The target was a heavy-metal-associated (HMA) domain from a Bacillaceae protein, and the binder was a 121-residue nanobody. The site spanned target loops and the helices and strands beside them. All structures and outcomes here came from prediction, and none was measured.

Target sequence: MMKAVLQIEPLGCAGCVKKIEDHLSQLNGVKSVNVFPQLGKVRMVFDQTKVNEERLEKTMSTLGFPVISIRN

Starting nanobody: EVQLVESGGGLVQAGGSLRLSCAASGRTSSILTMGWFRQAPGKERTFVARIVVSNGYTYYADSVKGRFTISRDNAKNTVYLQMNSLKPEDTAIYYCAAVVRRSRRTASYYWGQGTQVTVSS

This is the structural model for those sequences.
């Protein structure tokens, strides 16, 4: 299992949080998703044999929340 | 290097409308999103609206949903904010923002200088 924190811009809508949680949780290998909207952080726990940081970043970009940086 | 220039701010009566524009120039091919933030006197800058360049998805702060519309002219790298049913609490400096891809895992914000919107009662 691997942990990562994705930095994005701070969020100003509840629907934005739910959209991020729903789409990331659907990815095979993602164990948990926690969104901290005022900080613009998305805390991830995932199985690195099934999903990688590049896939997580691409998913966020497609949703419209480009990843500014990633911390492990 | 991306430069953003806002226009269209001004004084308007409550219930009125304004349309803001933001033109992007420079290395615009790496822009991922464009959007609007606002800052009222004595307050922190807060999110208003965002549009995703690649697919046109839009997002709005709850306080403006249904009243404000963001749109983009892809050919001109320009975004617009149509602000309807304006209220005195919408009074702020409105800043255009762009998120620009810097590398595979990094991006940077670029900001305009801001345009003042004042809504009188």

Residues are numbered sequentially along each chain, not by an antibody scheme. One part of the target's site held the acidic E9, followed by P10, G12, C13 and the helical C16 and K19. Another ran from a helix (S61 to L63) through a loop (G64, F65, P66, V67) into a strand (I68 to R71).

The first step was V99->Y + Y109->R, both in the binder's CDR3. V99 had rested against the target's E9, and Y109 against E9 and I68. The pair far outperformed the start in silico and became the best design so far. In a shifted pose, Y99 lay against E9, P10 and I68, while R109 formed a salt bridge with E9 and a hydrogen bond to the P10 backbone. The binder's R101 also reached the I68 backbone, although CDR1 lost contact with P66. A broader ring and a charge complementary to E9 were both plausible benefits, but their shares could not be separated.

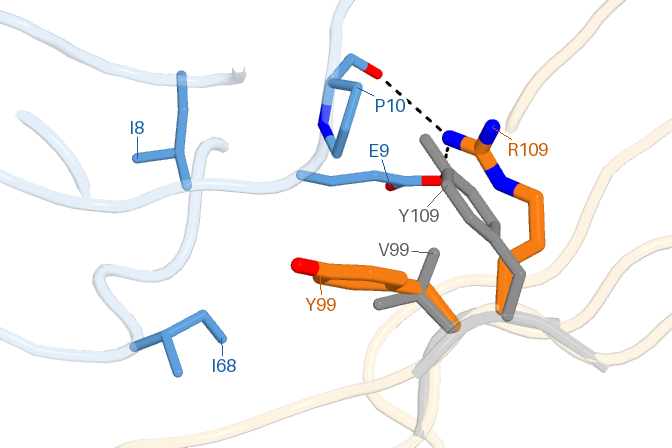
V99->Y + Y109->R near target I8, E9, P10 and I68, with the old binder laid onto the new pose, old side chains in gray, new ones in orange and target residues in blue. Each close-up shows one of several predicted models, with close polar atoms joined by dashes; the text goes by what most predictions agree on, which may be fewer bonds.

Next came V52->A in CDR2, where valine had touched the target's G64 and P66. Predicted affinity increased, and the change was kept. Alanine touched only G64, but the binder's L32 regained P66 and its N55 hydrogen-bonded to the backbone of target S61 and T62, while Y59 lost a hydrogen bond to K19. The smaller side chain probably let CDR2 settle closer to the end of the target helix.

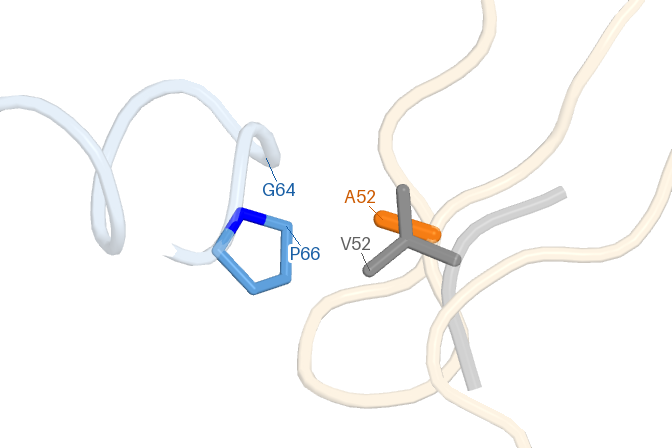
V52->A beside target G64 and P66.

A52->L + A107->L enlarged two binder alanines, one against the target's G64 and the other, in CDR3, against I68. This was predicted to diminish binding sharply relative to the best design so far. No reliable pose emerged. Crowding at position 52 would fit the preceding step, but either leucine could have been responsible.

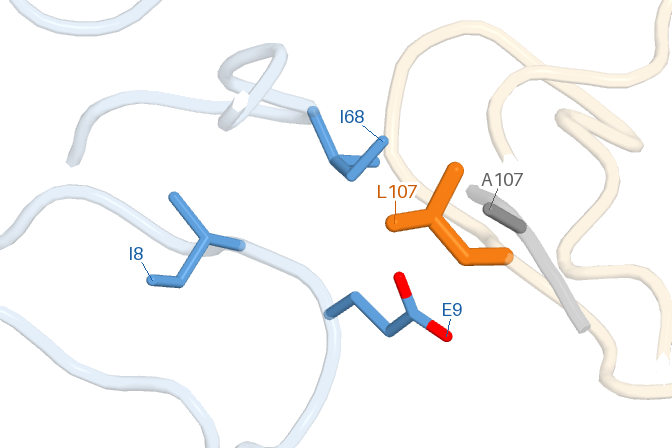
A107->L near target I8, E9 and I68, with the variant laid onto the earlier design's pose.

Y99->E replaced the CDR3 ring that covered the target's E9, P10 and I68. The modelled interaction got much weaker. The pose moved, leaving the glutamate against P66 and close to E9, and the binder's T33 lost a hydrogen bond it had been making to E9. Repulsion between the carboxylates probably compounded the loss of the ring.

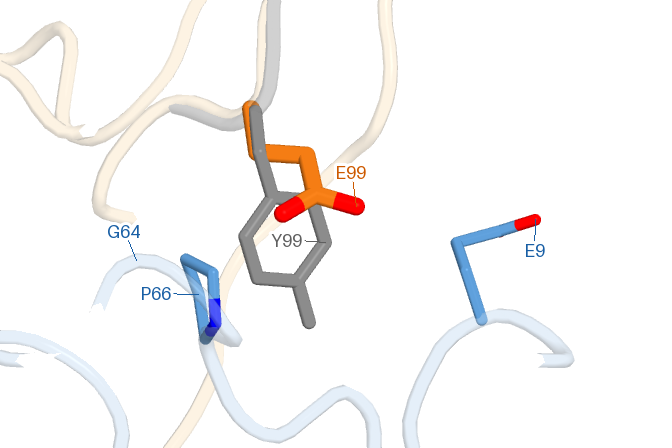
Y99->E with target E9, G64 and P66, the old binder laid onto the new pose.

R50->V altered a CDR2 arginine that formed a salt bridge with the target's E9, hydrogen-bonded to the G64 backbone and leaned on F65. The variant badly underperformed in silico. It could not be placed on the target with confidence, presumably because valine had neither the reach nor the charge to pair with E9.

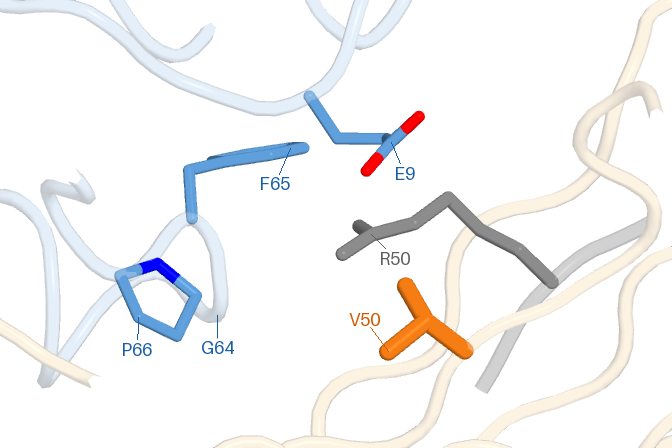
R50->V near target E9, G64, F65 and P66.

Further along CDR2, Y59->V changed a tyrosine that lay against the target's C16, K19 and F65 and hydrogen-bonded to the L63 backbone. Predicted affinity decreased steeply. Valine retained only F65, and the binder's framework residue F47 lost contact with G12. Tyrosine seemed to suit this spot because its ring filled the space beside the helix while its hydroxyl could reach a backbone partner.

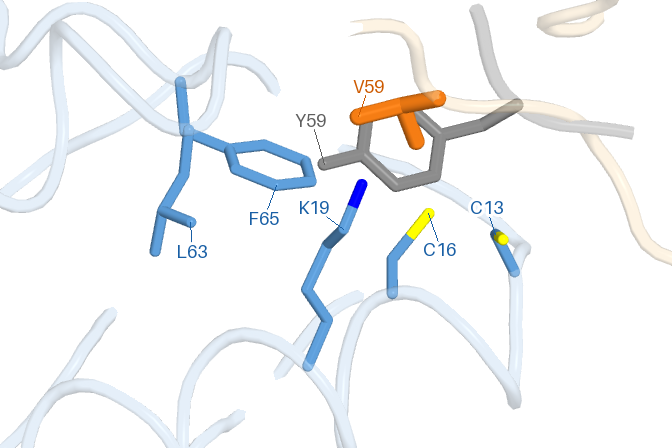
Y59->V among target C13, C16, K19, L63 and F65.

Y57->I replaced another CDR2 tyrosine, this one resting on the target's L63. It was predicted to boost binding, and the variant became the best design so far. Isoleucine touched the same residue, so the contacts did not explain the gain. A compact aliphatic side chain may simply have fitted the leucine better.

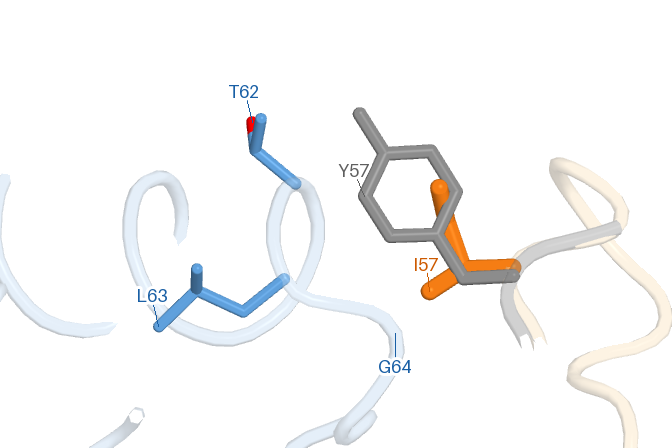
Y57->I beside target T62, L63 and G64.

Y99->I tried the same substitution in CDR3, at the tyrosine contacting the target's E9, P10 and I68. Here it was expected to hurt considerably. Isoleucine kept E9 and I68 but traded P10 for P66, and the hydrogen bonds from binder T33 to E9 and from R50 to the G64 backbone disappeared. Hydrophobicity alone was apparently not enough, and the ring's shape may have helped hold its neighbours in position.

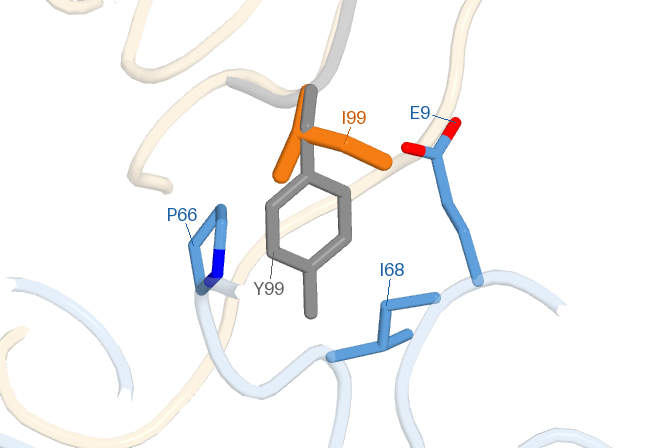
Y99->I with target E9, P66 and I68, the old binder laid onto the new pose.

With Y99->R, the binder's ring over E9, P10 and I68 gave way to a positive side chain. The result fell far below the best design so far in silico, with no dependable pose. Although arginine could in principle pair with the target's E9, the binder's R50 and R109 already did, so another charge may have offered little in exchange for the lost packing.

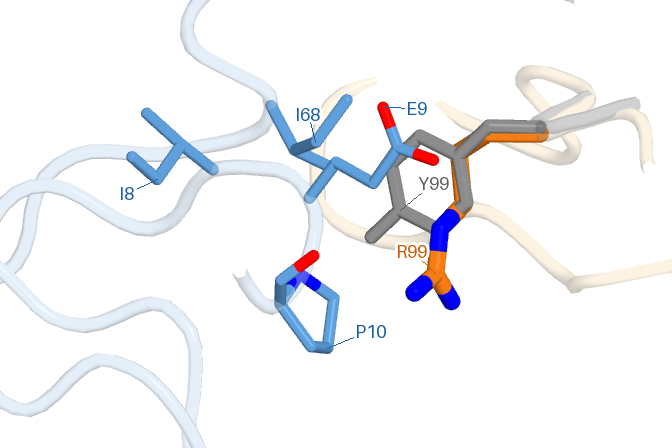
Y99->R near target I8, E9, P10 and I68, with the variant laid onto the earlier design's pose.

In CDR1, L32->V shortened a side chain that touched the target's P66. Predicted affinity was essentially unchanged, and leucine stayed. Valine reached the same proline, suggesting that either aliphatic residue could supply this contact.

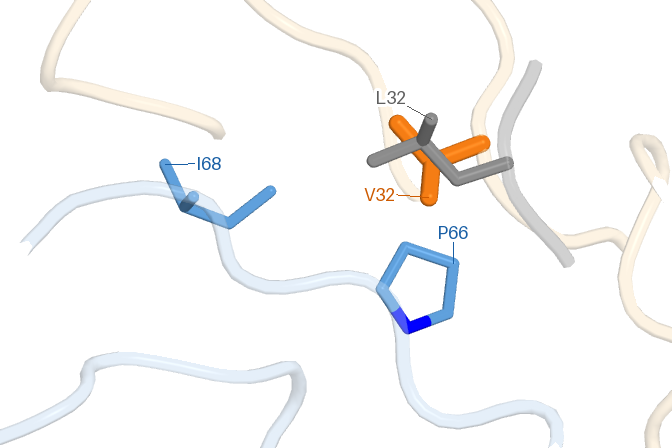
L32->V near target P66 and I68.

T33->H + R104->F combined changes in CDR1 and CDR3. The binder's T33 had hydrogen-bonded to the target's E9, whereas R104 only grazed I68. Together they were predicted to diminish binding greatly, and no convincing complex formed. Fitting a bulky histidine into the busy surroundings of E9 was the likelier problem, though neither change was tested alone.

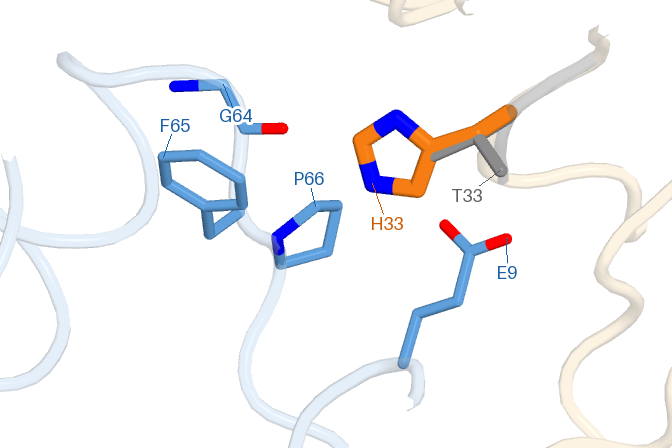
T33->H near target E9, G64, F65 and P66, with the variant laid onto the earlier design's pose.

A52->S + R105->K changed the binder alanine on the target's G64 and a CDR3 arginine that touched S69 near the like-charged R71. The modelled interaction held about level, and the pair was not adopted. Serine still met G64, and lysine still met S69, no longer lying close to R71. Both changes looked conservative enough to be tolerated, although opposing effects could have cancelled.

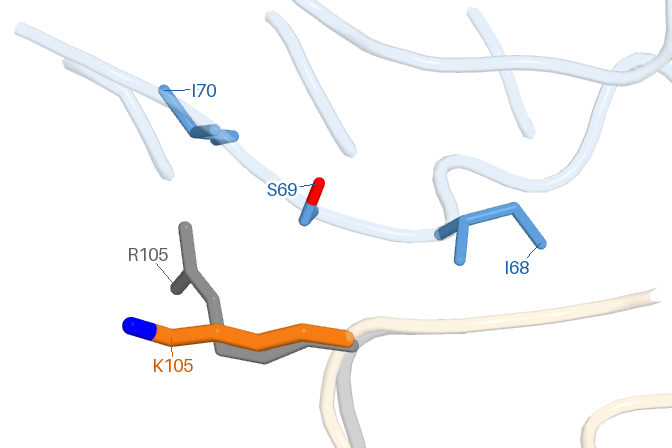
R105->K beside target I68, S69 and I70.

Y99->K put a flexible, positive chain in place of the binder tyrosine spanning the target's E9, P10 and I68. Predicted affinity dropped a long way. Lysine touched only E9 and formed no salt bridge, while the binder's R50 and R109 lost their hydrogen bonds to the G64 and P10 backbones. As with the other replacements here, the likely cost was the broad surface of the ring.

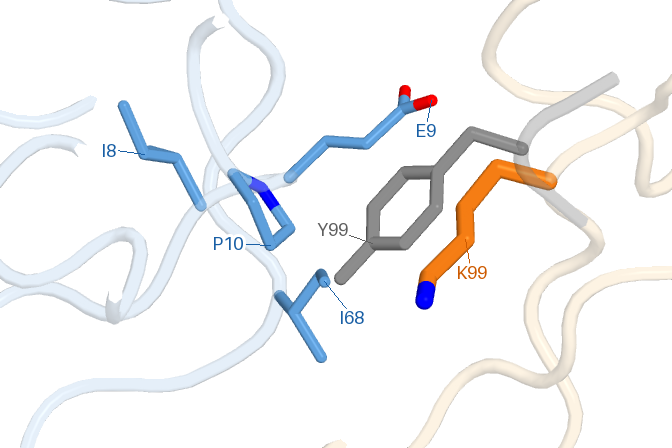
Y99->K near target I8, E9, P10 and I68.

R50->K swapped one positive residue for another at the binder position that engaged the target's E9, G64 and F65. It performed about as well in silico as the best design so far, which kept its arginine. Lysine preserved the salt bridge to E9 without the other contacts. Set beside the valine result, this suggested that a long, positive side chain was the main requirement.

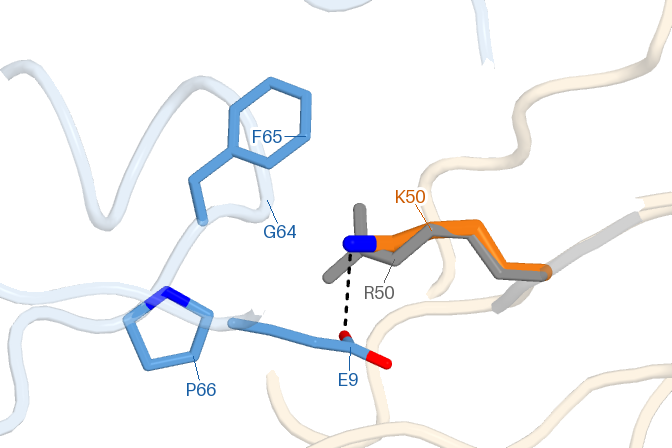
R50->K near target E9, G64, F65 and P66.

N55->M + I57->D changed the CDR2 asparagine that hydrogen-bonded to the backbone of target S61 and T62, along with the isoleucine on L63. The modelled interaction weakened greatly. In a shifted pose, methionine lay on T62 and aspartate formed a salt bridge with K19, but the binder's T33 and R50 lost their polar links to E9. The new ion pair apparently did not repay those losses, and the blame could not be assigned to one change.

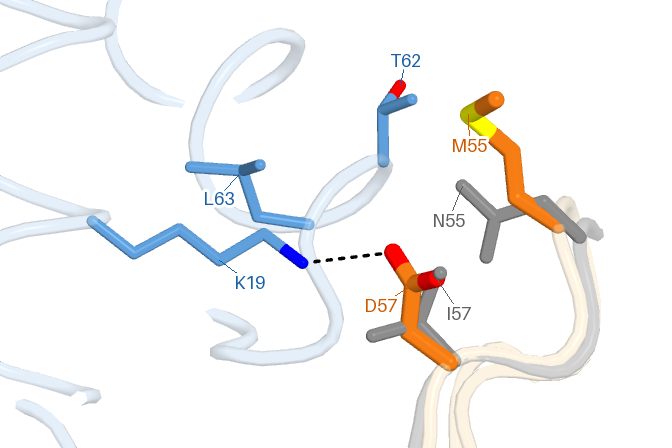
N55->M + I57->D with target K19, T62 and L63, the old binder laid onto the new pose.

R50->Y + Y59->D replaced both the binder arginine that paired with the target's E9 and the tyrosine that contacted C16, K19, L63 and F65. The combination was expected to hurt severely and gave no trustworthy pose. It removed a positive charge and a ring whose positions had each proved sensitive alone, so both changes may have contributed.

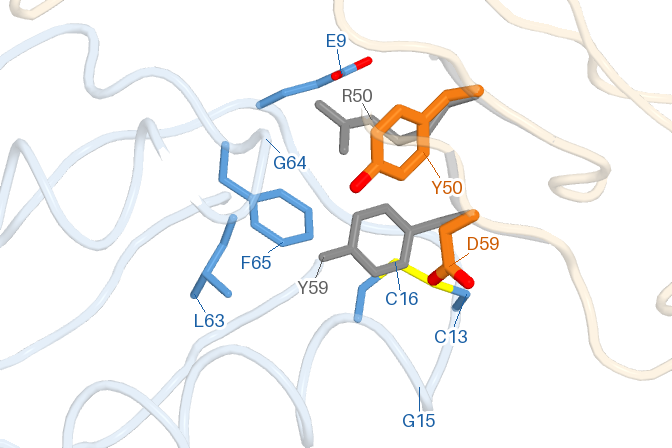
R50->Y + Y59->D near target E9, C16, L63 and F65, with the variant laid onto the earlier design's pose.

N55->D kept the shape of the binder residue that bonded to the backbone of target S61 and T62, but made it acidic. Predicted affinity decreased. Aspartate merely brushed S61, T62 and G64. The end of a helix typically exposes backbone carbonyls, to which asparagine's amide can donate hydrogen bonds and a charged aspartate cannot, and this probably explained the decline.

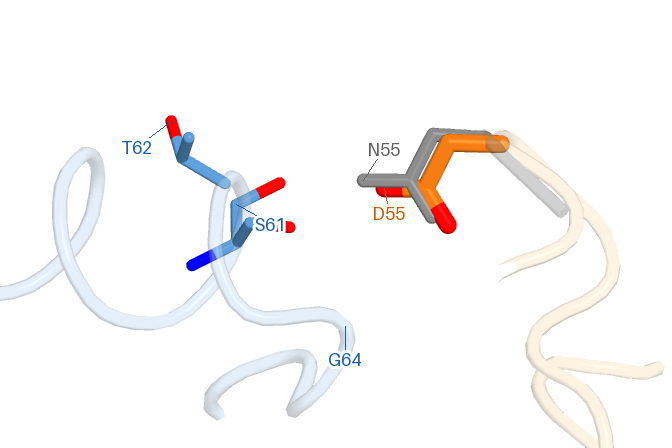
N55->D beside target S61, T62 and G64.

N55->G removed that binder side chain from beside the target's S61 and T62 altogether. The variant underperformed by a wide margin in silico. Glycine made no lasting contact, the pose shifted, and the binder lost the A52 contact with G64 and the T33 and R50 polar links to E9. The asparagine thus seemed to help position the wider interface, though glycine's flexibility may also have mattered.

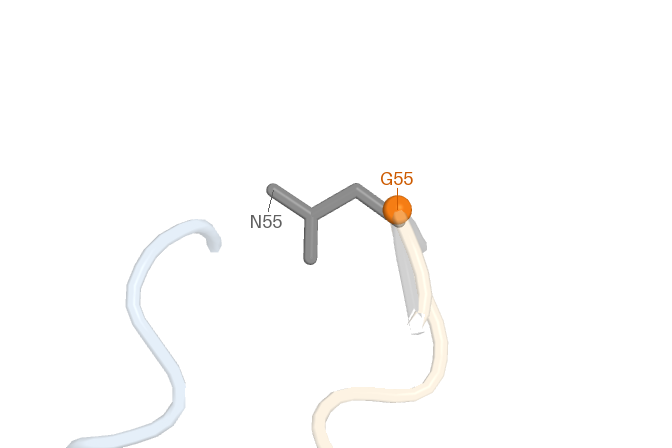
N55->G, with the old binder laid onto the new pose and no target residue close enough to be drawn.

The best design overall carried V52->A + Y57->I + V99->Y + Y109->R. It far outperformed the starting nanobody in silico, and its interface was predicted with confidence.

Final sequence: EVQLVESGGGLVQAGGSLRLSCAASGRTSSILTMGWFRQAPGKERTFVARIAVSNGITYYADSVKGRFTISRDNAKNTVYLQMNSLKPEDTAIYYCAAYVRRSRRTASRYWGQGTQVTVSS

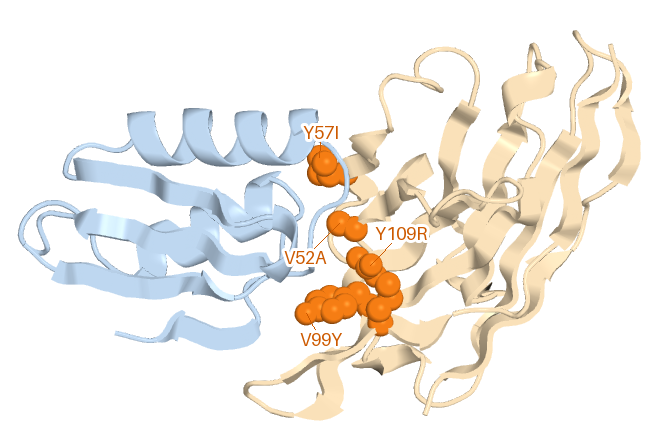
The whole final complex, with the target in pale blue, the binder in pale orange and side chains that differ from the start as orange spheres.

For this target, the predictions favored surrounding E9 with complementary binder residues: arginine or lysine at 50, arginine at 109 and a hydrogen-bonding threonine at 33, although the last two were never tested singly. They favored tyrosine at 99 to cover the target's E9, P10 and I68, and at 59 to lie against C16, K19 and F65. Along the target's S61 to G64, the preferred binder residues were asparagine at 55 for the backbone, isoleucine at 57 for L63 and a small side chain at 52 for G64. Binder positions 32 and 105 appeared to tolerate conservative swaps. The changes to avoid were those that traded the ring at 99 for a charged or aliphatic residue, shrank 59, or removed the charge at 50 or the amide at 55. Added bulk at 33, 52 or 107 was also suspect, though that evidence came only from paired changes.